The target is a response regulator from Cyanophyceae, possibly a single domain of it: MILILENDPAFRKSLTTWLVLEGFSVQAAGDGITGLQLIQSQHPDAVICDLDLPKLNGLDVLKALRQNASVADTAFLLMSSNPNDKMRCQAQKLGANGFLEKRRMWNQLSLILKSCLSNQS

The starting binder is a nanobody, numbered sequentially along its chain: QVQLQESGGGSVQPGGSLTLSCAASGYTFSTNDSGWFRQAPGKENEGVAAIHVDFPGPTYADSVKGRFTISRDNAKDTVYLRMNSLKPEDTAIYYCASVDDYSGGYIGKLYWGQGTQVTVSS

Backbone model:
């Protein structure tokens, strides 16, 4: 199961649609606190998380996930509309498995997810 | 009871064109995202194109961008996939799919049809 954390309902729905067409099982949430609750309760195989989330931003979700032993190894992809090298460096230091640009991610997303999930076996 | 029915498949030579149609009964496309996925024998599902109700513009796989066009006719509850410049690697069973409106942490429900075969060979 793939968990999407994204506050924009239109992008959240569109990304859900695409992943479901690609054959993934998908669940989604609109904020970082709900997202963290779902990570802990559902144990997703991977998380795709917007950096700019309300309540608890994407870096804070990643920090909390990596500090929780029961879910610390969960594949975690950050995404941003306007990524820069500082953001990528921060994400890498915190243990993100990838950092994606939202406009360009569609074409690479299935491959990146399959790569992350196969490394967990 | 939702039913989706694909039509328009067939055999063509490389460089040929086909248009697939998907008609819905017991369901409307105007309120839900819709799309096409395909499956070649022994391969995983591949998303081909999606048309969104709340997000501007369709989404296409890189492998079909510029060659395929998805469209929707809400008056007829029909989704189309116009396929131009067909290649042998486009050979697959093509499925029409619809995903109902997702909100608040719920999983979107996928509906799909029986599929239509597209064969591209010289």
């Amino acid at each position: 199961m793939i968990l999407i954390l994204e506050n924009d309902p239109a992008f959240r729905k569109s990304l859900t649609t695409w992943l479901v067409l690609e054959g993934f099982s998908v669940q989604a949430a609109g904020d970082g606190i709900t997202g963290l609750q779902l990570i802990q309760s559902q144990h997703p195989d991977a998380v795709i998380c917007d950096l700019d989330l309300p309540k608890l931003n994407g870096l804070d979700v990643l920090k909390a996930l990596r500090q929780n032993a029961s879910v610390a190894d969960t594949a975690f992809l950050l995404m941003s509309s306007n990524p820069n090298d500082k953001m990528r460096c921060q994400a890498q230091k915190l243990g993100a498995n990838g950092f994606l640009e939202k406009r360009r991610m569609w074409n690479q997303l299935s491959l990146i997810l399959k790569s992350c999930l196969s490394n967990q076996s | 009871q939702v039913q989706l029915q694909e039509s328009g498949g067939g055999s063509v030579q490389p460089g040929g064109s086909l248009t697939l149609s998907c008609a819905a009964s017991g369901y409307t496309f105007s309120t839900n995202d819709s799309g096409w996925f395909r499956q070649a024998p022994g391969k995983e599902n591949e998303g081909v194109a999606a048309i969104h109700v709340d997000f501007p513009g369709p989404t296409y796989a890189d492998s079909v961008k510029g060659r395929f066009t998805i469209s929707r006719d809400n008056a007829k509850d029909t989704v189309y996939l116009r396929m131009n410049s067909l290649k042998p690697e486009d050979t697959a069973i093509y499925y029409c799919a619809s995903v109902d409106d997702y909100s608040g942490g719920y999983i979107g429900k996928l509906y799909w049809g029986q599929g239509t075969q597209v064969t591209v060979s010289s």

All structures and outcomes here are computed predictions, untested by experiment.

Binder F55, in CDR2, rests against target helix residues A10, F11 and S14. In CDR3, D101 grazes target K13, and G104 has no steady contact. What does F55Y+D101H+G104E do to binding?

Result: It enhances predicted binding, and this variant becomes the reference, the design to build on and compare against. Y55 trades target A10 for W106. H101 lies against target K13 and T16 and hydrogen-bonds to T17 and the K13 backbone, while the E104 backbone bonds to target R12. These bonds may anchor CDR3 along the helix, though no single mutation can be credited.

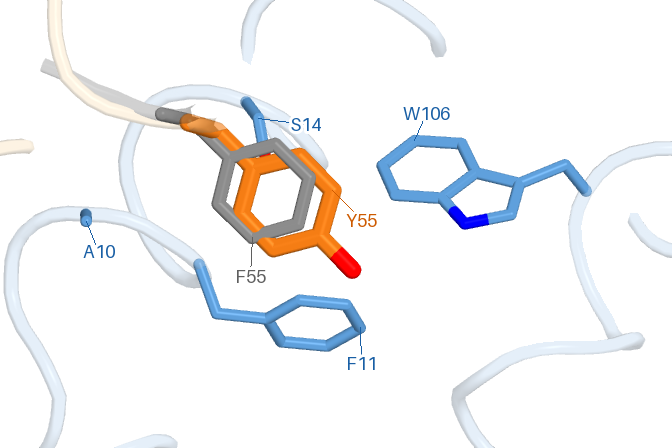
F55Y beside target A10, F11, S14 and W106, with the old side chain gray, the new one orange and target residues blue. Here and below, any dashes link polar atoms that lie close in one sampled model; the text goes by what most predictions agree on, which may be fewer bonds.

Binder D33, in CDR1, hydrogen-bonds to target T17, and A50, in CDR2, sits against target W18. Is D33S+A50Y good or bad for binding?

Result: Very bad, in the prediction, with no reliable binding position. Serine may fall short of T17, or tyrosine may crowd W18.

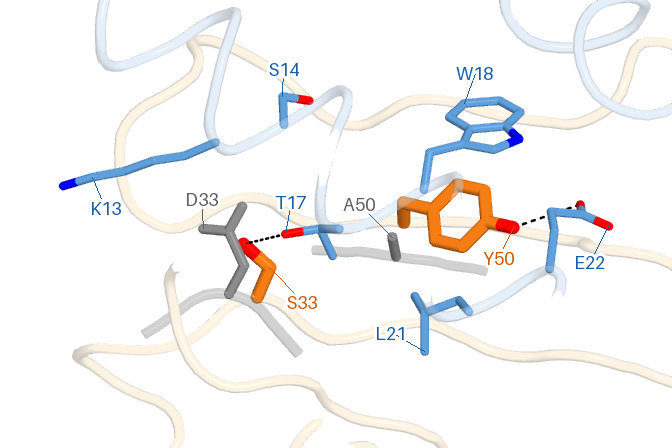
D33S+A50Y near target K13, T17, W18 and L21.

In the binder's CDR3, G105 brushes target R12, K13, T16 and A28, and I107 contacts Q27 on a target strand. Would the G105V+I107V variant bind better or worse than the reference?

Result: Neither; it is predicted to be about the same and is not kept. V107 retains Q27, and V105 meets target L38. Binder D33 also gains contact with target K13, and D62 a backbone hydrogen bond to target N107, so added contacts need not mean improvement.

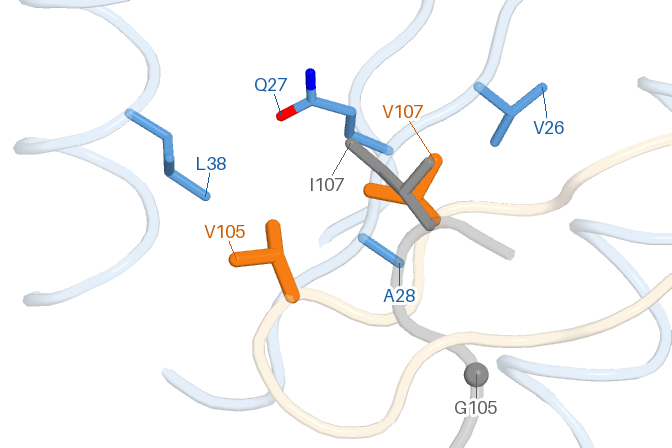
G105V+I107V near target Q27, A28 and L38, with the old binder overlaid on the new pose.

Binder D33 bonds to target T17, while G105 only skims the target. Would the binder bind better or worse after D33E+G105L?

Result: Much worse, the prediction suggests, and its placement becomes uncertain. Glutamate keeps the charge but may be too long for the T17 bond; leucine could also contribute.

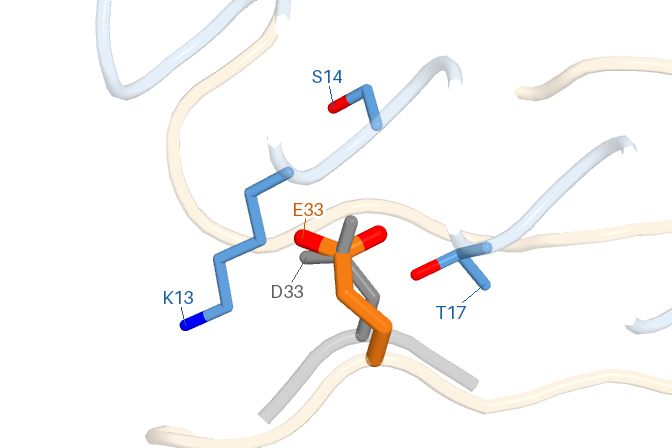
D33E with target K13, S14 and T17.

Next to the lightly engaged G105, binder E104 bonds through its backbone to target R12, and D33 holds target T17. Where does D33T+E104N+G105I land relative to the reference?

Result: Far below it, with no convincing modelled complex. Losing the aspartate's hydrogen bond is a plausible cause, but the CDR3 mutations cannot be excluded.

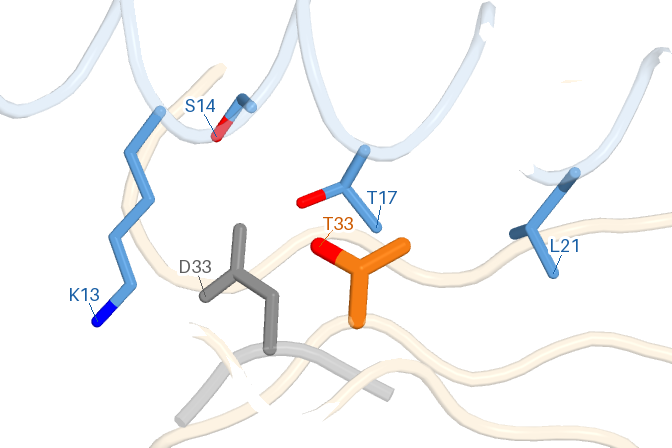
D33T with target K13, S14, T17 and L21.

Binder Y55 lies against target F11, S14 and W106, and D33 meets T17 farther along the target helix. Would D33N+Y55M make the binder better?

Result: Probably not; predicted binding is worse, and the new contacts are uncertain. Asparagine keeps aspartate's shape without its charge, and methionine replaces a flat ring with a flexible chain. Either loss could matter.

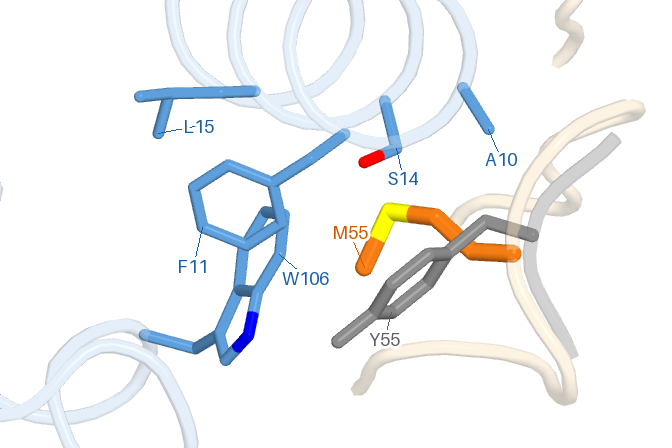
Y55M overlaid on the reference pose, near target F11, S14 and W106.

Binder V99, in CDR3, sits against target T17. What does V99F do to binding?

Result: It severely impairs predicted binding, leaving no dependable docking. Binder D33, H52 and H101 also gather around T17, so there is probably too little room for a phenyl ring.

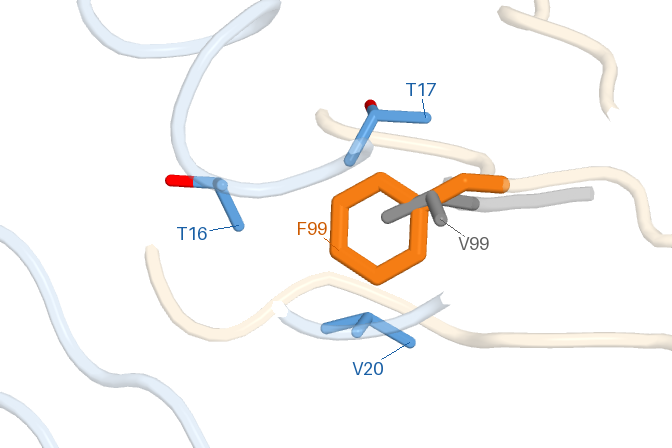
V99F with target T16, T17 and V20.

Binder E104 touches the target through a backbone hydrogen bond to R12. Is E104W good or bad for binding?

Result: Very bad, as computed, with no clear binding position. Tryptophan has the same backbone, so that bond alone does not explain the result. Its bulk may fit poorly, or a negative charge may be valuable near target R12 and K13.

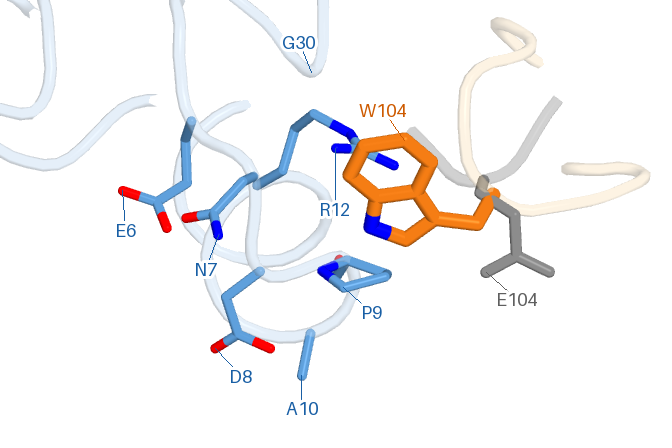
E104W overlaid on the reference pose, near target D8, P9, A10 and R12.

Binder H101 touches target T16 and hydrogen-bonds to T17 and the K13 backbone, while binder Y106 rests on target A28. Would the H101R+Y106L variant bind better or worse than the reference?

Result: Far worse than the reference in the prediction, which cannot place it reliably. Long, positive arginine may miss histidine's bonds and repel K13, although its effect is not separated from leucine's.

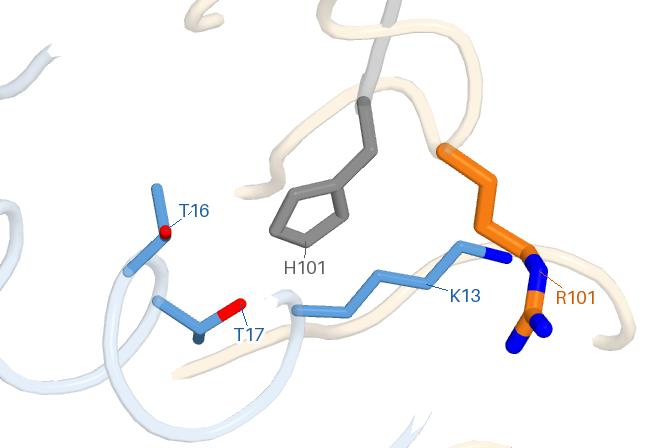
H101R overlaid on the reference pose, near target K13, T16 and T17.

The ring of binder Y55 contacts target F11, S14 and W106. Would the binder bind better or worse after Y55Q?

Result: Much worse, by prediction, and no trustworthy arrangement emerges. Polar, flexible glutamine probably cannot replace the broad surface that tyrosine offers the target's aromatic residues.

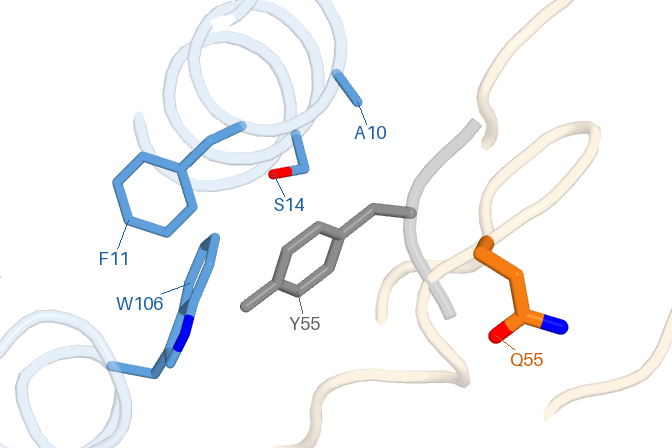
Y55Q overlaid on the reference pose, near target A10, F11, S14 and W106.

Binder Y106, in CDR3, leans on target strand residue A28. Where does Y106N land relative to the reference?

Result: On par in predicted binding, so the reference stays. N106 only grazes target Q27 and A28, and binder D62 loses its hydrogen bond to target N107. A ring seems dispensable here, which points toward arginine as the problem in H101R+Y106L.

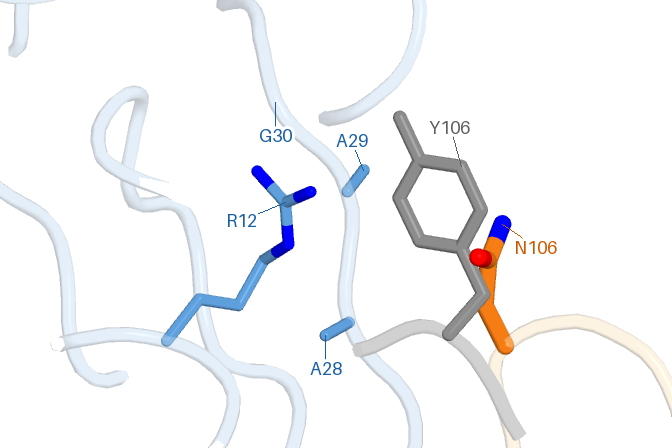
Y106N with target R12, A28, A29 and G30.

Phenylalanine would keep the ring that binder Y106 sets against target A28 and remove only its hydroxyl. Would Y106F make the binder better?

Result: Probably not; predicted binding looks unchanged, and tyrosine stays. F106 contacts target R12, A28 and A29, and the hydroxyl appears to add little.

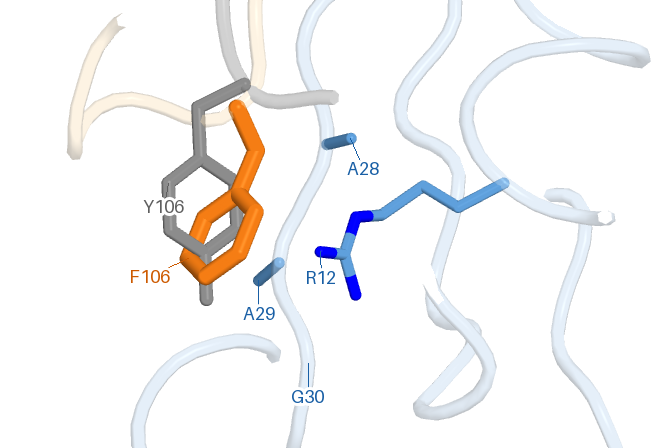
Y106F with target R12, A28, A29 and G30.

Binder L110, in CDR3, makes a hydrophobic contact with target V20. What does L110I do to binding?

Result: It leaves predicted binding about unchanged and is not carried forward. I110 still meets V20, suggesting that either shape serves. Binder H52 loses its contact with target T17, and H101 its hydrogen bond to that residue, at no evident net cost.

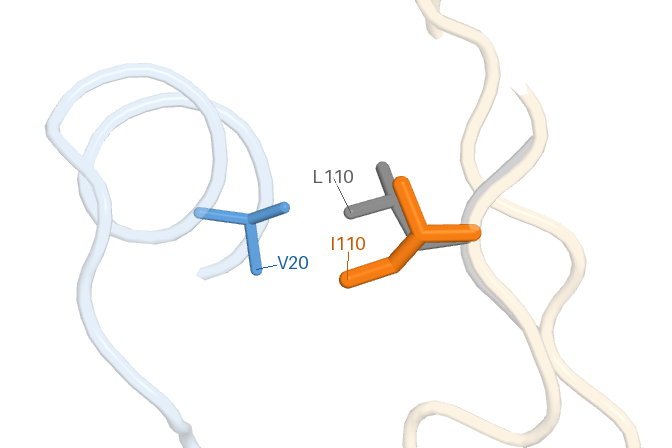
L110I with target V20.

Binder S34, in CDR1, has no steady contact, A50 touches target W18, and Y55 touches target F11, S14 and W106. Is S34N+A50Y+Y55F good or bad for binding?

Result: Very bad, as modelled, with no settled binding position. The starting design docks with F55, and A50Y also appears in the poor D33S+A50Y variant, so crowding at W18 is a reasonable suspect. Neither variant isolates it.

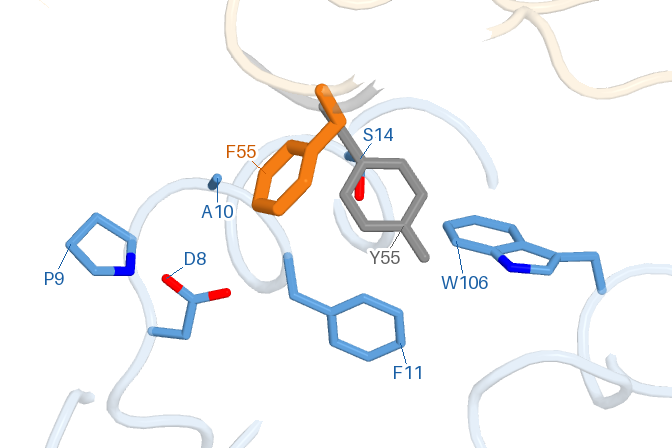
Y55F overlaid on the reference pose, near target A10, F11, S14 and W106.

Binder H52, in CDR2, lies against target S14 and T17. Would the H52L variant bind better or worse than the reference?

Result: It is predicted to be far worse than the reference, and its contacts cannot be assigned reliably. Branched, nonpolar leucine may suit these small hydroxyl-bearing residues less well than a flat, polar ring does.

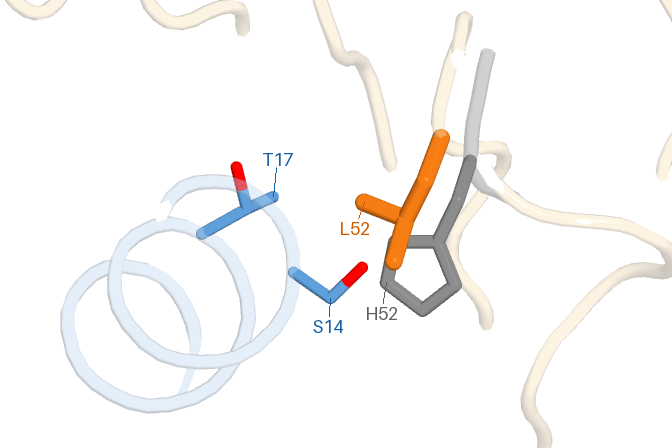
H52L with target S14 and T17.

Binder H52 spans target S14 and T17, and the E104 backbone bonds to target R12. Would the binder bind better or worse after H52Q+E104D?

Result: Much worse, it appears, with no credible predicted complex. Polarity without a ring may be insufficient at 52, though the shorter acid at 104 could share the blame.

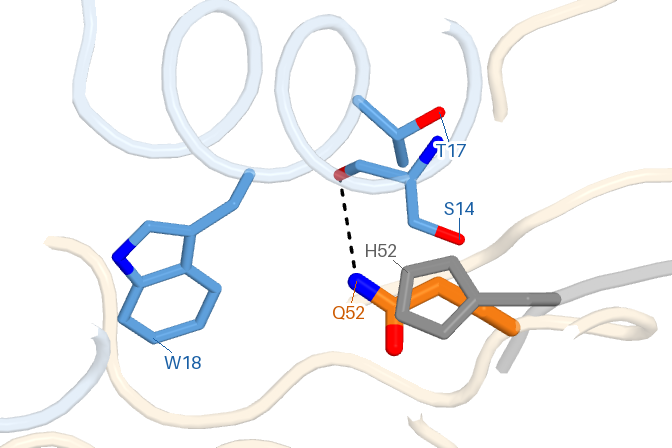
H52Q with target S14, T17 and W18.

Target S14 and T17, both touched by binder H52, lie about one helical turn apart. Where does H52Y land relative to the reference?

Result: Above it in predicted binding, making this the new reference. Y52 keeps both contacts, and binder E104 gains one with target K13, while binder D54 and A61 lose target A10 and W18, respectively. Taken with leucine and glutamine, this suggests that the site favors an aromatic ring, with tyrosine perhaps covering it more fully.

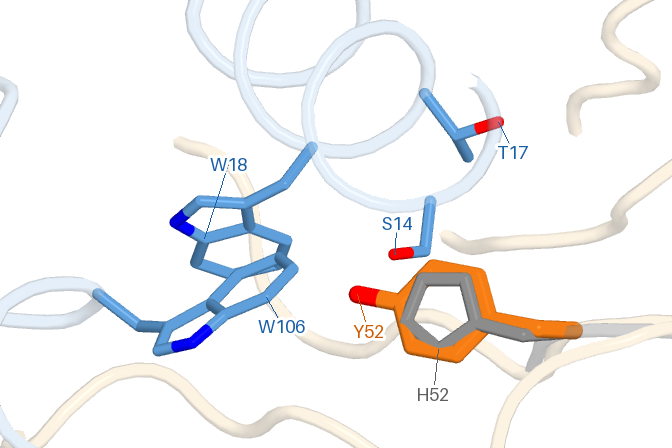
H52Y with target S14, T17, W18 and W106.

Neither D100 nor Y102, in the binder's CDR3, touches the target consistently. Would D100E+Y102D make the binder better?

Result: Probably, yes; predicted binding improves, and both mutations are kept. E100 still lacks a steady contact, and D102 only brushes target K13. Nearby, however, binder S103 gains a backbone hydrogen bond to K13, and E104 trades its K13 contact for a salt bridge with target R12. Binder D54 loses its salt bridge to K13. The pair may act indirectly, reshaping the loop and adding negative charge near a positive patch.

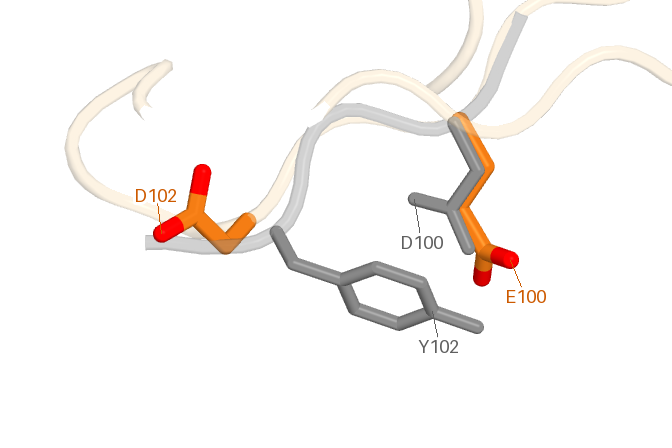
D100E+Y102D, with no target residue close enough to draw.

The best design overall carries H52Y+F55Y+D100E+D101H+Y102D+G104E. It is predicted to bind far better than the start, with moderate confidence in its interface.

Its sequence is: QVQLQESGGGSVQPGGSLTLSCAASGYTFSTNDSGWFRQAPGKENEGVAAIYVDYPGPTYADSVKGRFTISRDNAKDTVYLRMNSLKPEDTAIYYCASVEHDSEGYIGKLYWGQGTQVTVSS

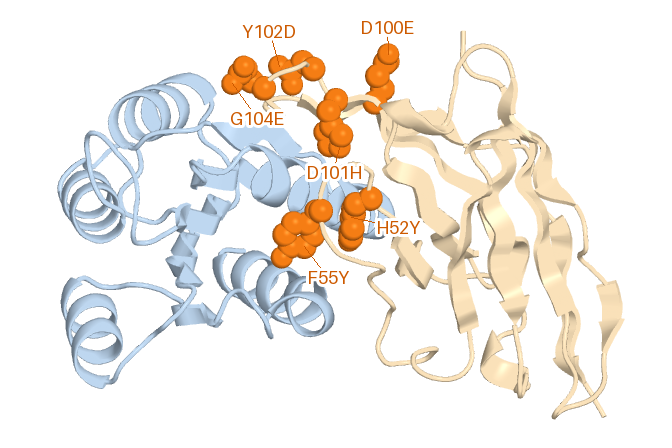
The final complex, with the target pale blue, the binder pale orange and side chains that differ from the start as orange spheres.

For this target, the predictions favor a binder that closely follows the helix around target S14, T17 and W18. In CDR2, they favor aromatic rings: Y52 over target S14 and T17, and Y55 against target F11 and W106. Around T17, they favor a compact V99, with D33 and H101 supplying hydrogen bonds, although those two are never mutated alone. An acidic CDR3, including E104, suits target R12 and K13. Binder positions 106 and 110 tolerate some change, as do 105 and 107 with valine, without predicted gain.

The predictions argue against losing the ring at binder position 52 or 55, and against large aromatics at 99 or 104. Less directly, they also disfavor replacing D33, putting arginine at 101, or swapping the small A50 for tyrosine beside target W18.